Biochemist: This site mixes exposed prolines and greasy side chains with acidic and basic neighbours. How does a small protein cover the nonpolar surface while accommodating those charges?

The target is a response regulator receiver protein from Thermobaculum terrenum: MTWSKAGSPRYHNILIVEDEAPFRKILARNLSKHGLRVLEADTVAAALRTIESENPDLLLLDIHLPDDTGWELLRVLQRRGVEIPTIVVTAVRVPEARRREFQPLAMLIKPFPLDALLHHILGEEVSNG

The starting minibinder is: DEERIELIKDVFSEYFNLSRDEIRAYRYEDDDEEAYEVYGKNIETGELNLFIITPKQFKVLLKKVLERQ

Structure prediction before any mutation:
């Protein structure tokens, strides 16, 4: 596959919000191999600071964080009028009410195949199975 | 540690329908925390998948597999 300036990826500056460092670092390494700029935060507070300073175009957001839930991060962004597409990454199924409230691009249940995530980031169609 | 790796392969094979003998799993450690990179080939599609799993997440996955039986 030859690299193309015209096509991909759909998102370029990814913020991973995840408190388990080995998971976060392995994920970041794999995304970086695809030419993406990858930012990391391990708390809600750190994520908010990084969003303000680096302006990522996509969030990979774990719901269970040490200082608050990932839902609270999204709620803060809503109150501030900040819109960033978000892929929720979680170990458990979430209620439909949360999906309706925050309308994430996708919800991925851990463990998930990395290709499922890459299809959302790089813009490849997933419906053609 | 080898015992954990073999259990991970068994669980991933069952849960994700991966070809058991083609699963590869590698341990990564950072500041006394660990995770596993699991590569497996889906039996139906033939596609090589990469998964990342922590011990905490693995406990959840193992419980789900055991509850299926």
């Amino acid at each position: 596959m030859t690299w193309s300036k015209a096509g991909s990826p759909r998102y370029h500056n990814i913020l991973i919000v995840e408190d388990e460092a080995p998971f976060r670092k392995i994920l970041a390494r794999n995304l970086s191999k695809h030419g993406l700029r990858v930012l990391e935060a391990d708390t809600v507070a750190a994520a908010l600071r990084t969003i303000e300073s680096e302006n990522p175009d996509l969030l990979l957001l774990d719901i269970h964080l040490p200082d608050d839930t990932g839902w609270e991060l999204l709620r803060v962004l809503q109150r501030r009028g900040v819109e960033i597409p978000t892929i929720v990454v979680t170990a458990v199924r979430v209620p439909e009410a949360r999906r309706r409230e925050f309308q994430p691009l996708a919800m991925l249940i851990k463990p998930f195949p990395l290709d499922a995530l890459l299809h959302h980031i790089l813009g490849e169609e997933v419906s053609n199975g | 540690d080898e015992e954990r790796i073999e259990l991970i392969k068994d669980v991933f094979s069952e849960y994700f329908n991966l070809s058991r003998d083609e699963i590869r799993a590698y341990r990564y450690e950072d500041d006394d925390e660990e995770a596993y990179e699991v590569y497996g080939k889906n039996i139906e599609t033939g596609e090589l998948n990469l998964f990342i799993i922590t011990p905490k997440q693995f406990k959840v996955l193992l419980k789900k597999v055991l509850e299926r039986q």

Structural biologist: It lays a sheet against the target's P22, F23 and I26, pairs its third strand with target L114, and brings helical side chains around target P111. All structures and binding effects here come from computation, not experiment. Each mutant is compared with the parent, the best binder design so far.

Biochemist: What does E33->R do, on the binder's second strand?

Structural biologist: It gives a large predicted gain and becomes the parent. Glutamate hydrogen-bonded to the target's A21 backbone. Arginine keeps the packing on P22, hydrogen-bonds to the D19 backbone and forms a salt bridge with E20. A positive charge probably suits this acidic loop.

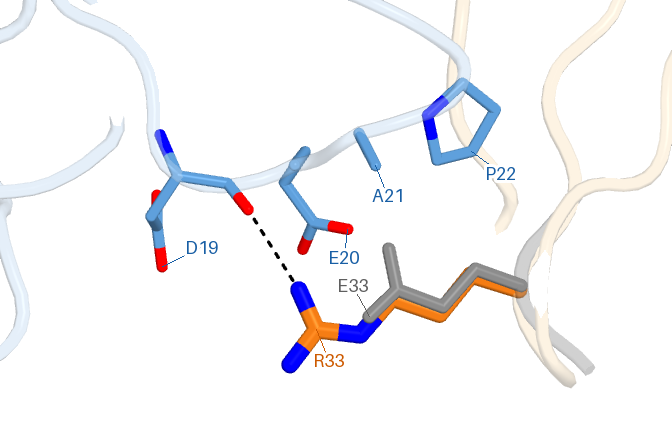
E33->R beside target D19, E20, A21 and P22, with the old side chain gray, the new one orange and target residues blue. The close-ups each come from a single predicted structure, whose polar contacts are dashed; the text follows the consensus of the predictions, so the two can differ.

Biochemist: And E37->K + L50->A, on the second and third strands?

Structural biologist: That mutant is a poorer predicted binder. Lysine gives up glutamate's salt bridge to target R29 and its packing on I26. Alanine keeps the backbone bond to target L114 but loses the packing there and on N30. The pose shifts, and either edit could be responsible.

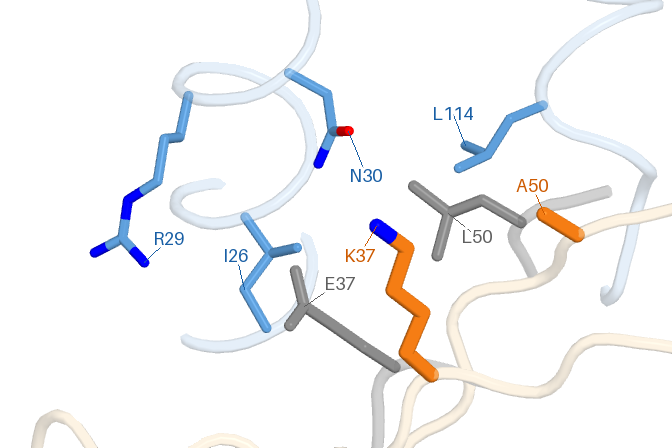
E37->K + L50->A with target I26, R29, N30 and L114.

Biochemist: What about F16->N, in the first helix, + E37->L?

Structural biologist: The predicted loss is large, and no reliable pose emerges. The pair removes the ring that lay on target P111 and the acid that met R29, so I can't separate their effects.

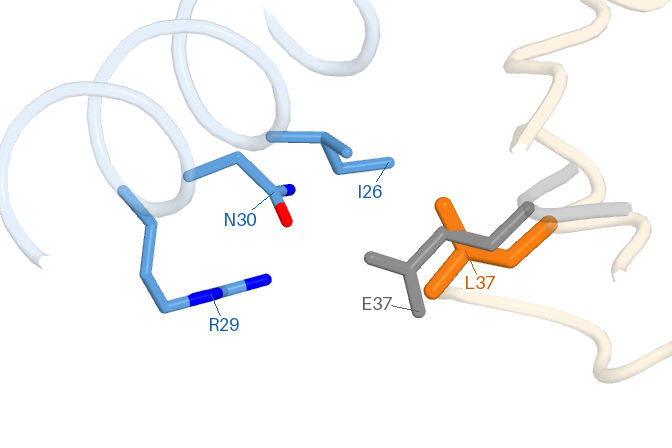
E37->L near target I26, R29 and N30.

Biochemist: How does D30->Q + L61->R fare?

Structural biologist: It's a predicted loss. On the first strand, glutamine trades target P22 for A21 while still touching K25. In the second helix, arginine packs on target P111, which leucine only grazed, and hydrogen-bonds to the K110 backbone. These contacts don't explain the decline.

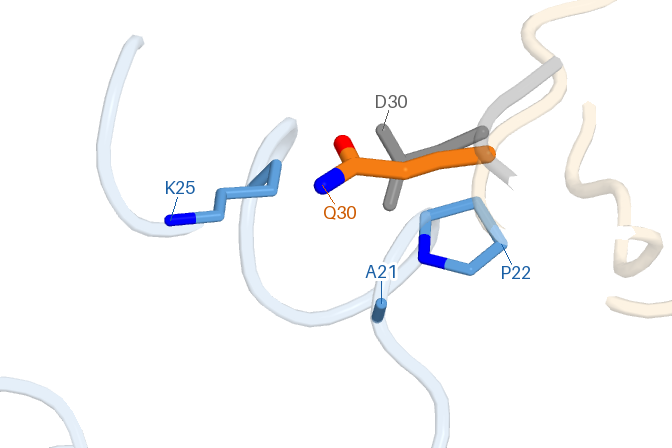
D30->Q beside target A21, P22 and K25.

Biochemist: Suppose the second helix takes Q57->I.

Structural biologist: Predicted binding is essentially unchanged. Glutamine packed on target K110, and isoleucine adds F23 and P111. Meanwhile the first strand loses contacts with target P22 and K25, perhaps offsetting that.

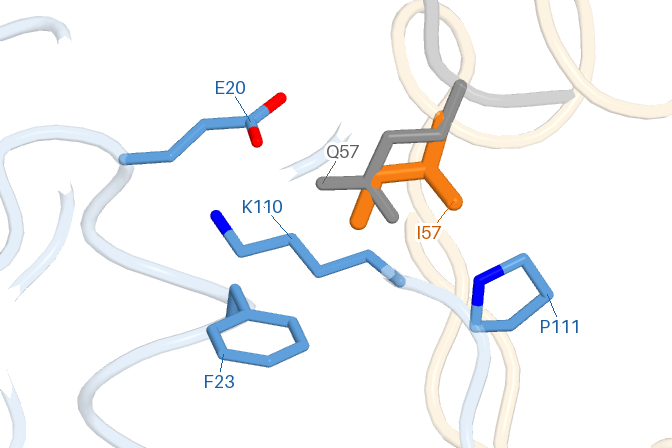
Q57->I among target E20, F23, K110 and P111.

Biochemist: What happens with E37->Q?

Structural biologist: The prediction stays level. Glutamine still packs on target I26, and a hydrogen bond to R29 replaces the salt bridge. A polar partner apparently serves as well as a charged one.

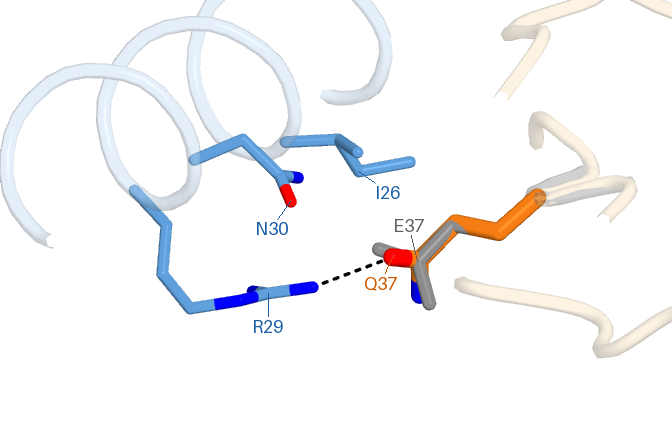
E37->Q facing target I26, R29 and N30.

Biochemist: And D30->A?

Structural biologist: This is a better predicted binder, and the new parent. Aspartate lay against target P22 and K25; alanine sits on A21 and P22, and binder D31 now reaches A21. A methyl group may fit that nonpolar spot better than a carboxylate that needs water.

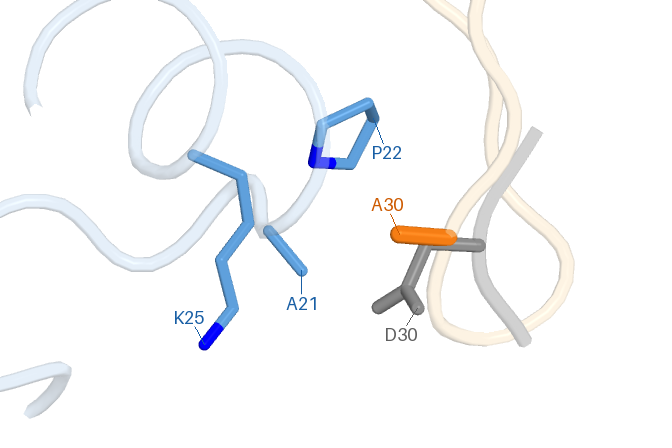
D30->A with target A21, P22 and K25.

Biochemist: What of F12->L, in the first helix, + A35->V, on the second strand?

Structural biologist: Together they bring a large predicted loss. Leucine doesn't maintain phenylalanine's contact with target P111. Valine adds F23 to alanine's contact with P22, but binder T54 loses F23 and first-strand contacts slip. Crowding, the missing ring or both could be at work.

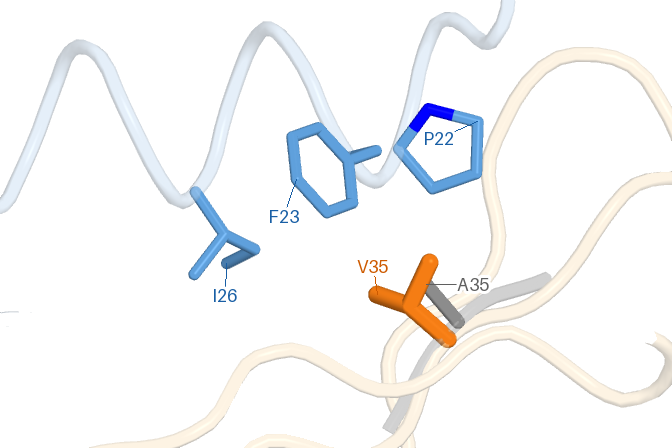
A35->V near target P22, F23 and I26.

Biochemist: And F12->L + Q57->D?

Structural biologist: A much poorer predicted binder. Aspartate adds a salt bridge to the packing on target K110, but leucine again leaves P111, the pose moves, and contacts with target N30 disappear. F12->L is common to both mutants, which is suggestive, though it never appears alone.

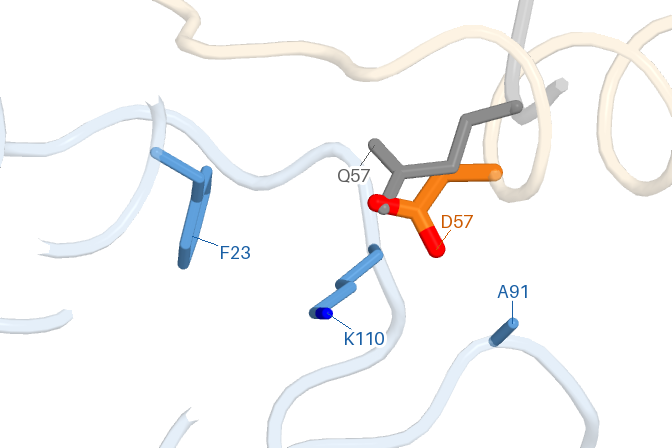
Q57->D with target F23, A91 and K110.

Biochemist: What does Y28->L do on the first strand?

Structural biologist: It causes a large predicted loss. Leucine touches the same target residues as tyrosine, P22, K25 and I26, so contacts alone don't account for it. Perhaps a broad, flat ring covers that helix face better.

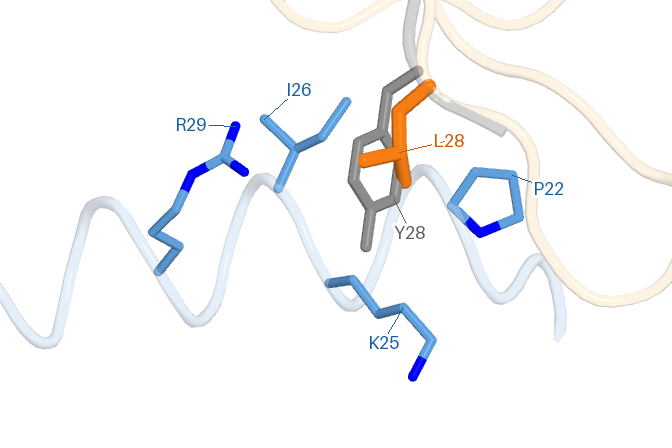
Y28->L against target P22, K25, I26 and R29.

Biochemist: How about N42->Y, on the second strand, + L50->I?

Structural biologist: That's a predicted gain, and both edits enter the parent. Tyrosine brushes target P113, where asparagine had no lasting contact. Isoleucine lets go of target N30 but keeps the packing and backbone bond with L114, while binder N49 gains hydrogen bonds to D115 and the L114 backbone. Branched isoleucine may steady the strand, but neither edit can take sole credit.

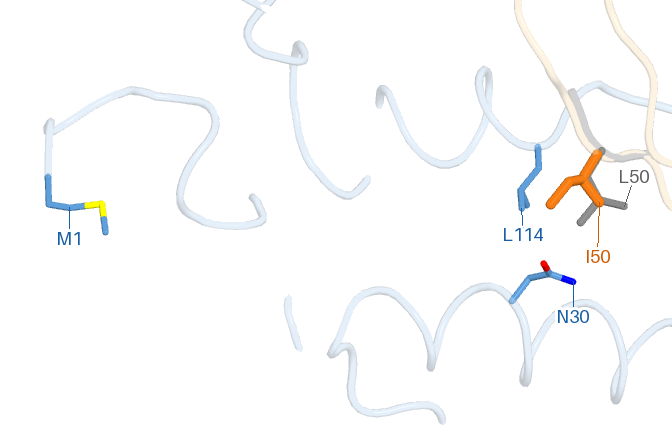
L50->I with target M1, N30 and L114.

Biochemist: And E34->V, also on the second strand?

Structural biologist: There's no real predicted change. Either side chain only skims target P22, so its chemistry probably matters little.

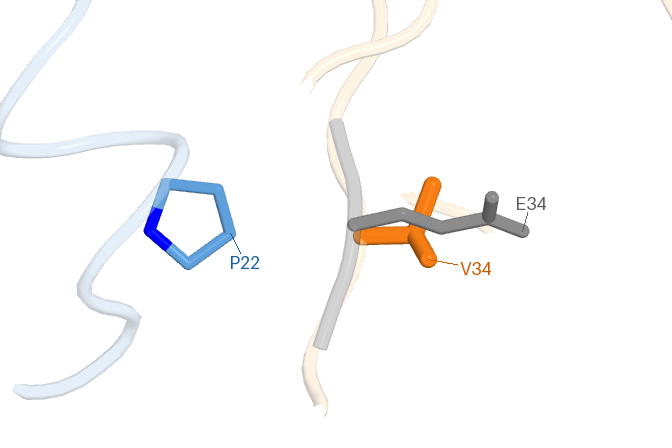
E34->V near target P22.

Biochemist: What comes of combining Y28->L + Q57->I?

Structural biologist: The mutant is a far poorer predicted binder. Isoleucine again reaches target F23 and P111, but leucine keeps only I26 of tyrosine's partners, and binder R33 loses the salt bridge it now makes with target D19. The earlier single edits point to Y28->L as the likely cause.

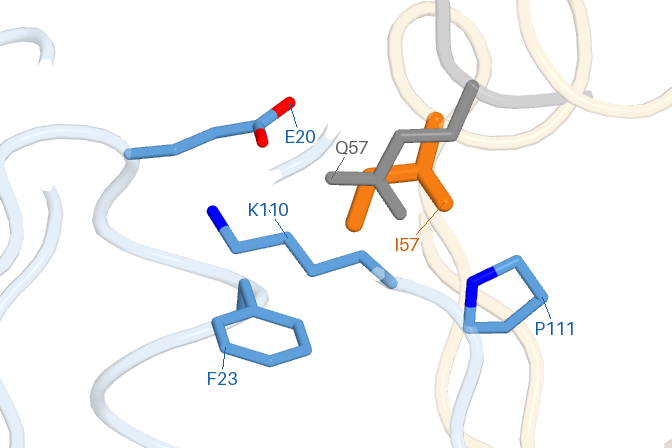
Q57->I beside target E20, F23, K110 and P111.

Biochemist: And I53->T, on the third strand, + Q57->I?

Structural biologist: Predicted binding holds about steady. Threonine drops the contact with target P111, while binder I57 and F12 pick that proline up. They may compensate, so this doesn't show that I53 is dispensable.

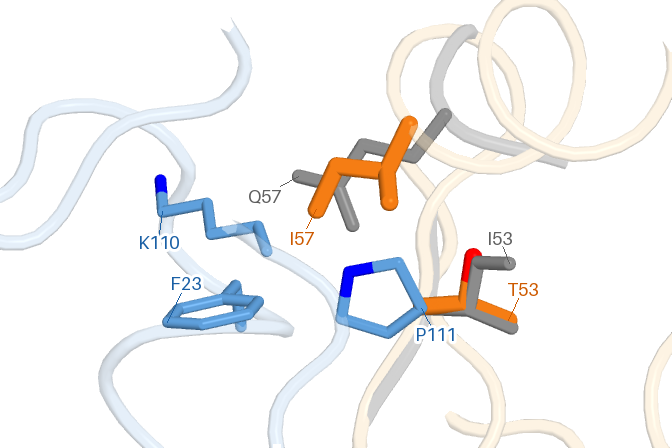
I53->T + Q57->I with target F23, K110 and P111.

Biochemist: What about A35->N?

Structural biologist: A large predicted loss follows, with no dependable pose. Alanine sat against target P22, and a bigger, polar amide probably finds neither room nor partners there. A size limit would also fit the valine mutant.

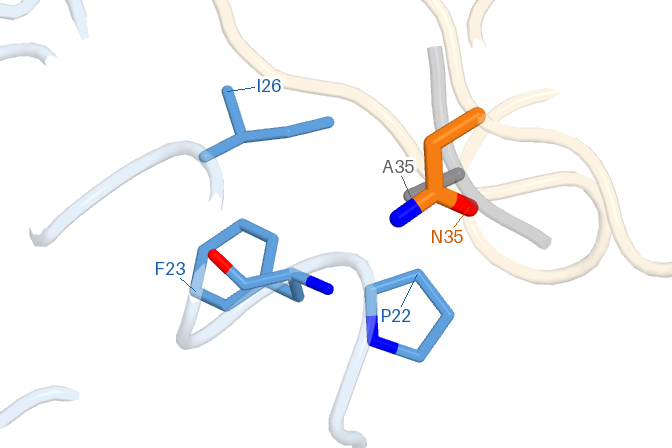
A35->N near target P22, F23 and I26.

Biochemist: How does Y28->L + R33->Y turn out?

Structural biologist: It's a much poorer predicted binder, without a trustworthy pose. The ring on target P22, K25 and I26 is gone, as is the charge that paired with D19 and E20. Y28->L is already costly alone, so the share due to R33->Y is unclear.

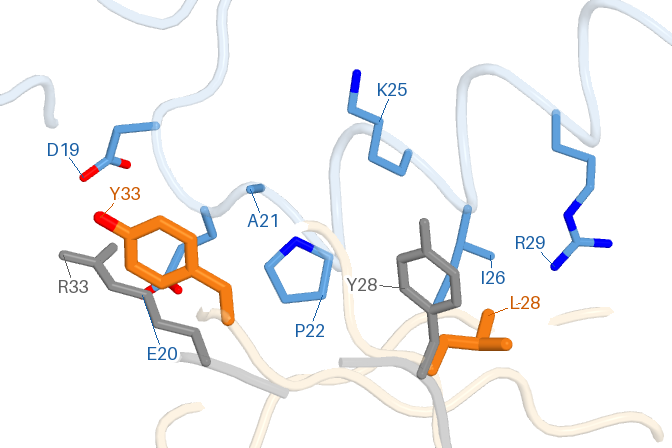
Y28->L + R33->Y laid onto the parent's pose, with target D19, E20, A21, P22, K25, I26 and R29.

Biochemist: And F16->I?

Structural biologist: That gives a predicted loss. Phenylalanine rested on target P111, which isoleucine hardly reaches, though binder F12 makes contact there. Aromatic faces pack well on proline, and a missing ring would fit the asparagine mutant too.

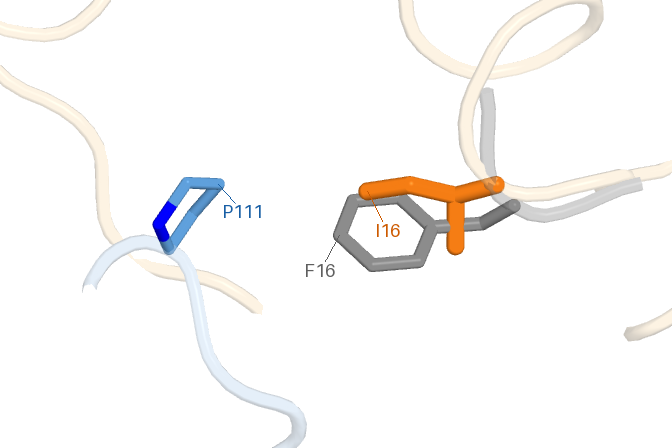
F16->I beside target P111.

Biochemist: What about E34->V + E44->D?

Structural biologist: Neither a predicted gain nor a loss. Position 34 still just grazes target P22, and neither acid at binder loop position 44 holds a contact with the target.

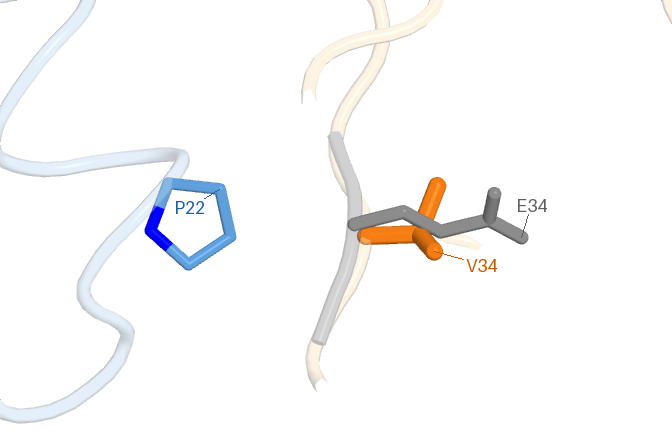
E34->V alongside target P22.

Biochemist: And I52->T, on the third strand?

Structural biologist: The predicted loss is large. Isoleucine packed on target F23, I26 and L27, and threonine no longer reaches L27. It likely underfills this greasy patch and puts a hydroxyl where water is scarce.

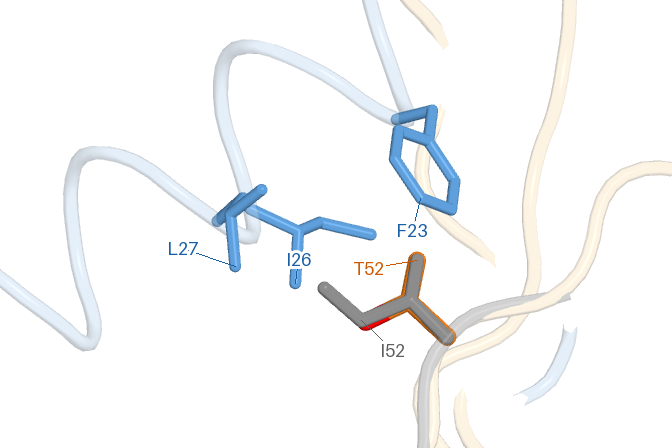
I52->T against target F23, I26 and L27.

Biochemist: Which design comes out best overall?

Structural biologist: The one carrying D30->A + E33->R + N42->Y + L50->I. It is a far better predicted binder than the start, with a confidently modelled interface.

Its sequence is: DEERIELIKDVFSEYFNLSRDEIRAYRYEADDREAYEVYGKYIETGELNIFIITPKQFKVLLKKVLERQ

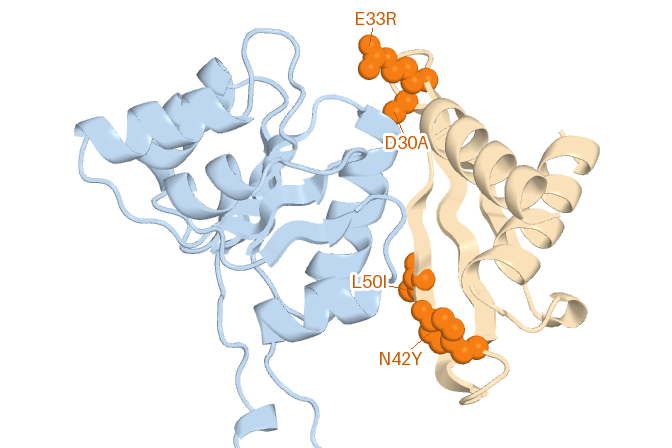
The final complex, with the target pale blue, the binder pale orange and side chains that differ from the start as orange spheres.

Biochemist: So what does this target want from a binder?

Structural biologist: The predictions favor a nonpolar centre with matched polar edges. Binder I52 should stay large and hydrophobic against target F23, I26 and L27. Aromatic rings suit position 28, over target P22, K25 and I26, and position 16, on P111; F12 may matter too. Alanine is favored at 30 and 35, beside target P22.

At the edges, they favor arginine at 33 for target D19 and E20, and glutamate or glutamine at 37 for R29. The third strand keeps its backbone pairing with target L114, with I50 and Y42 supported only as a pair. Positions 34 and 44 look tolerant, and 57 accepts glutamine or isoleucine.

They argue against trading those rings for aliphatic side chains, putting bulk or polarity at 35, or making 52 smaller and polar. An added contact or salt bridge does not by itself assure a predicted gain.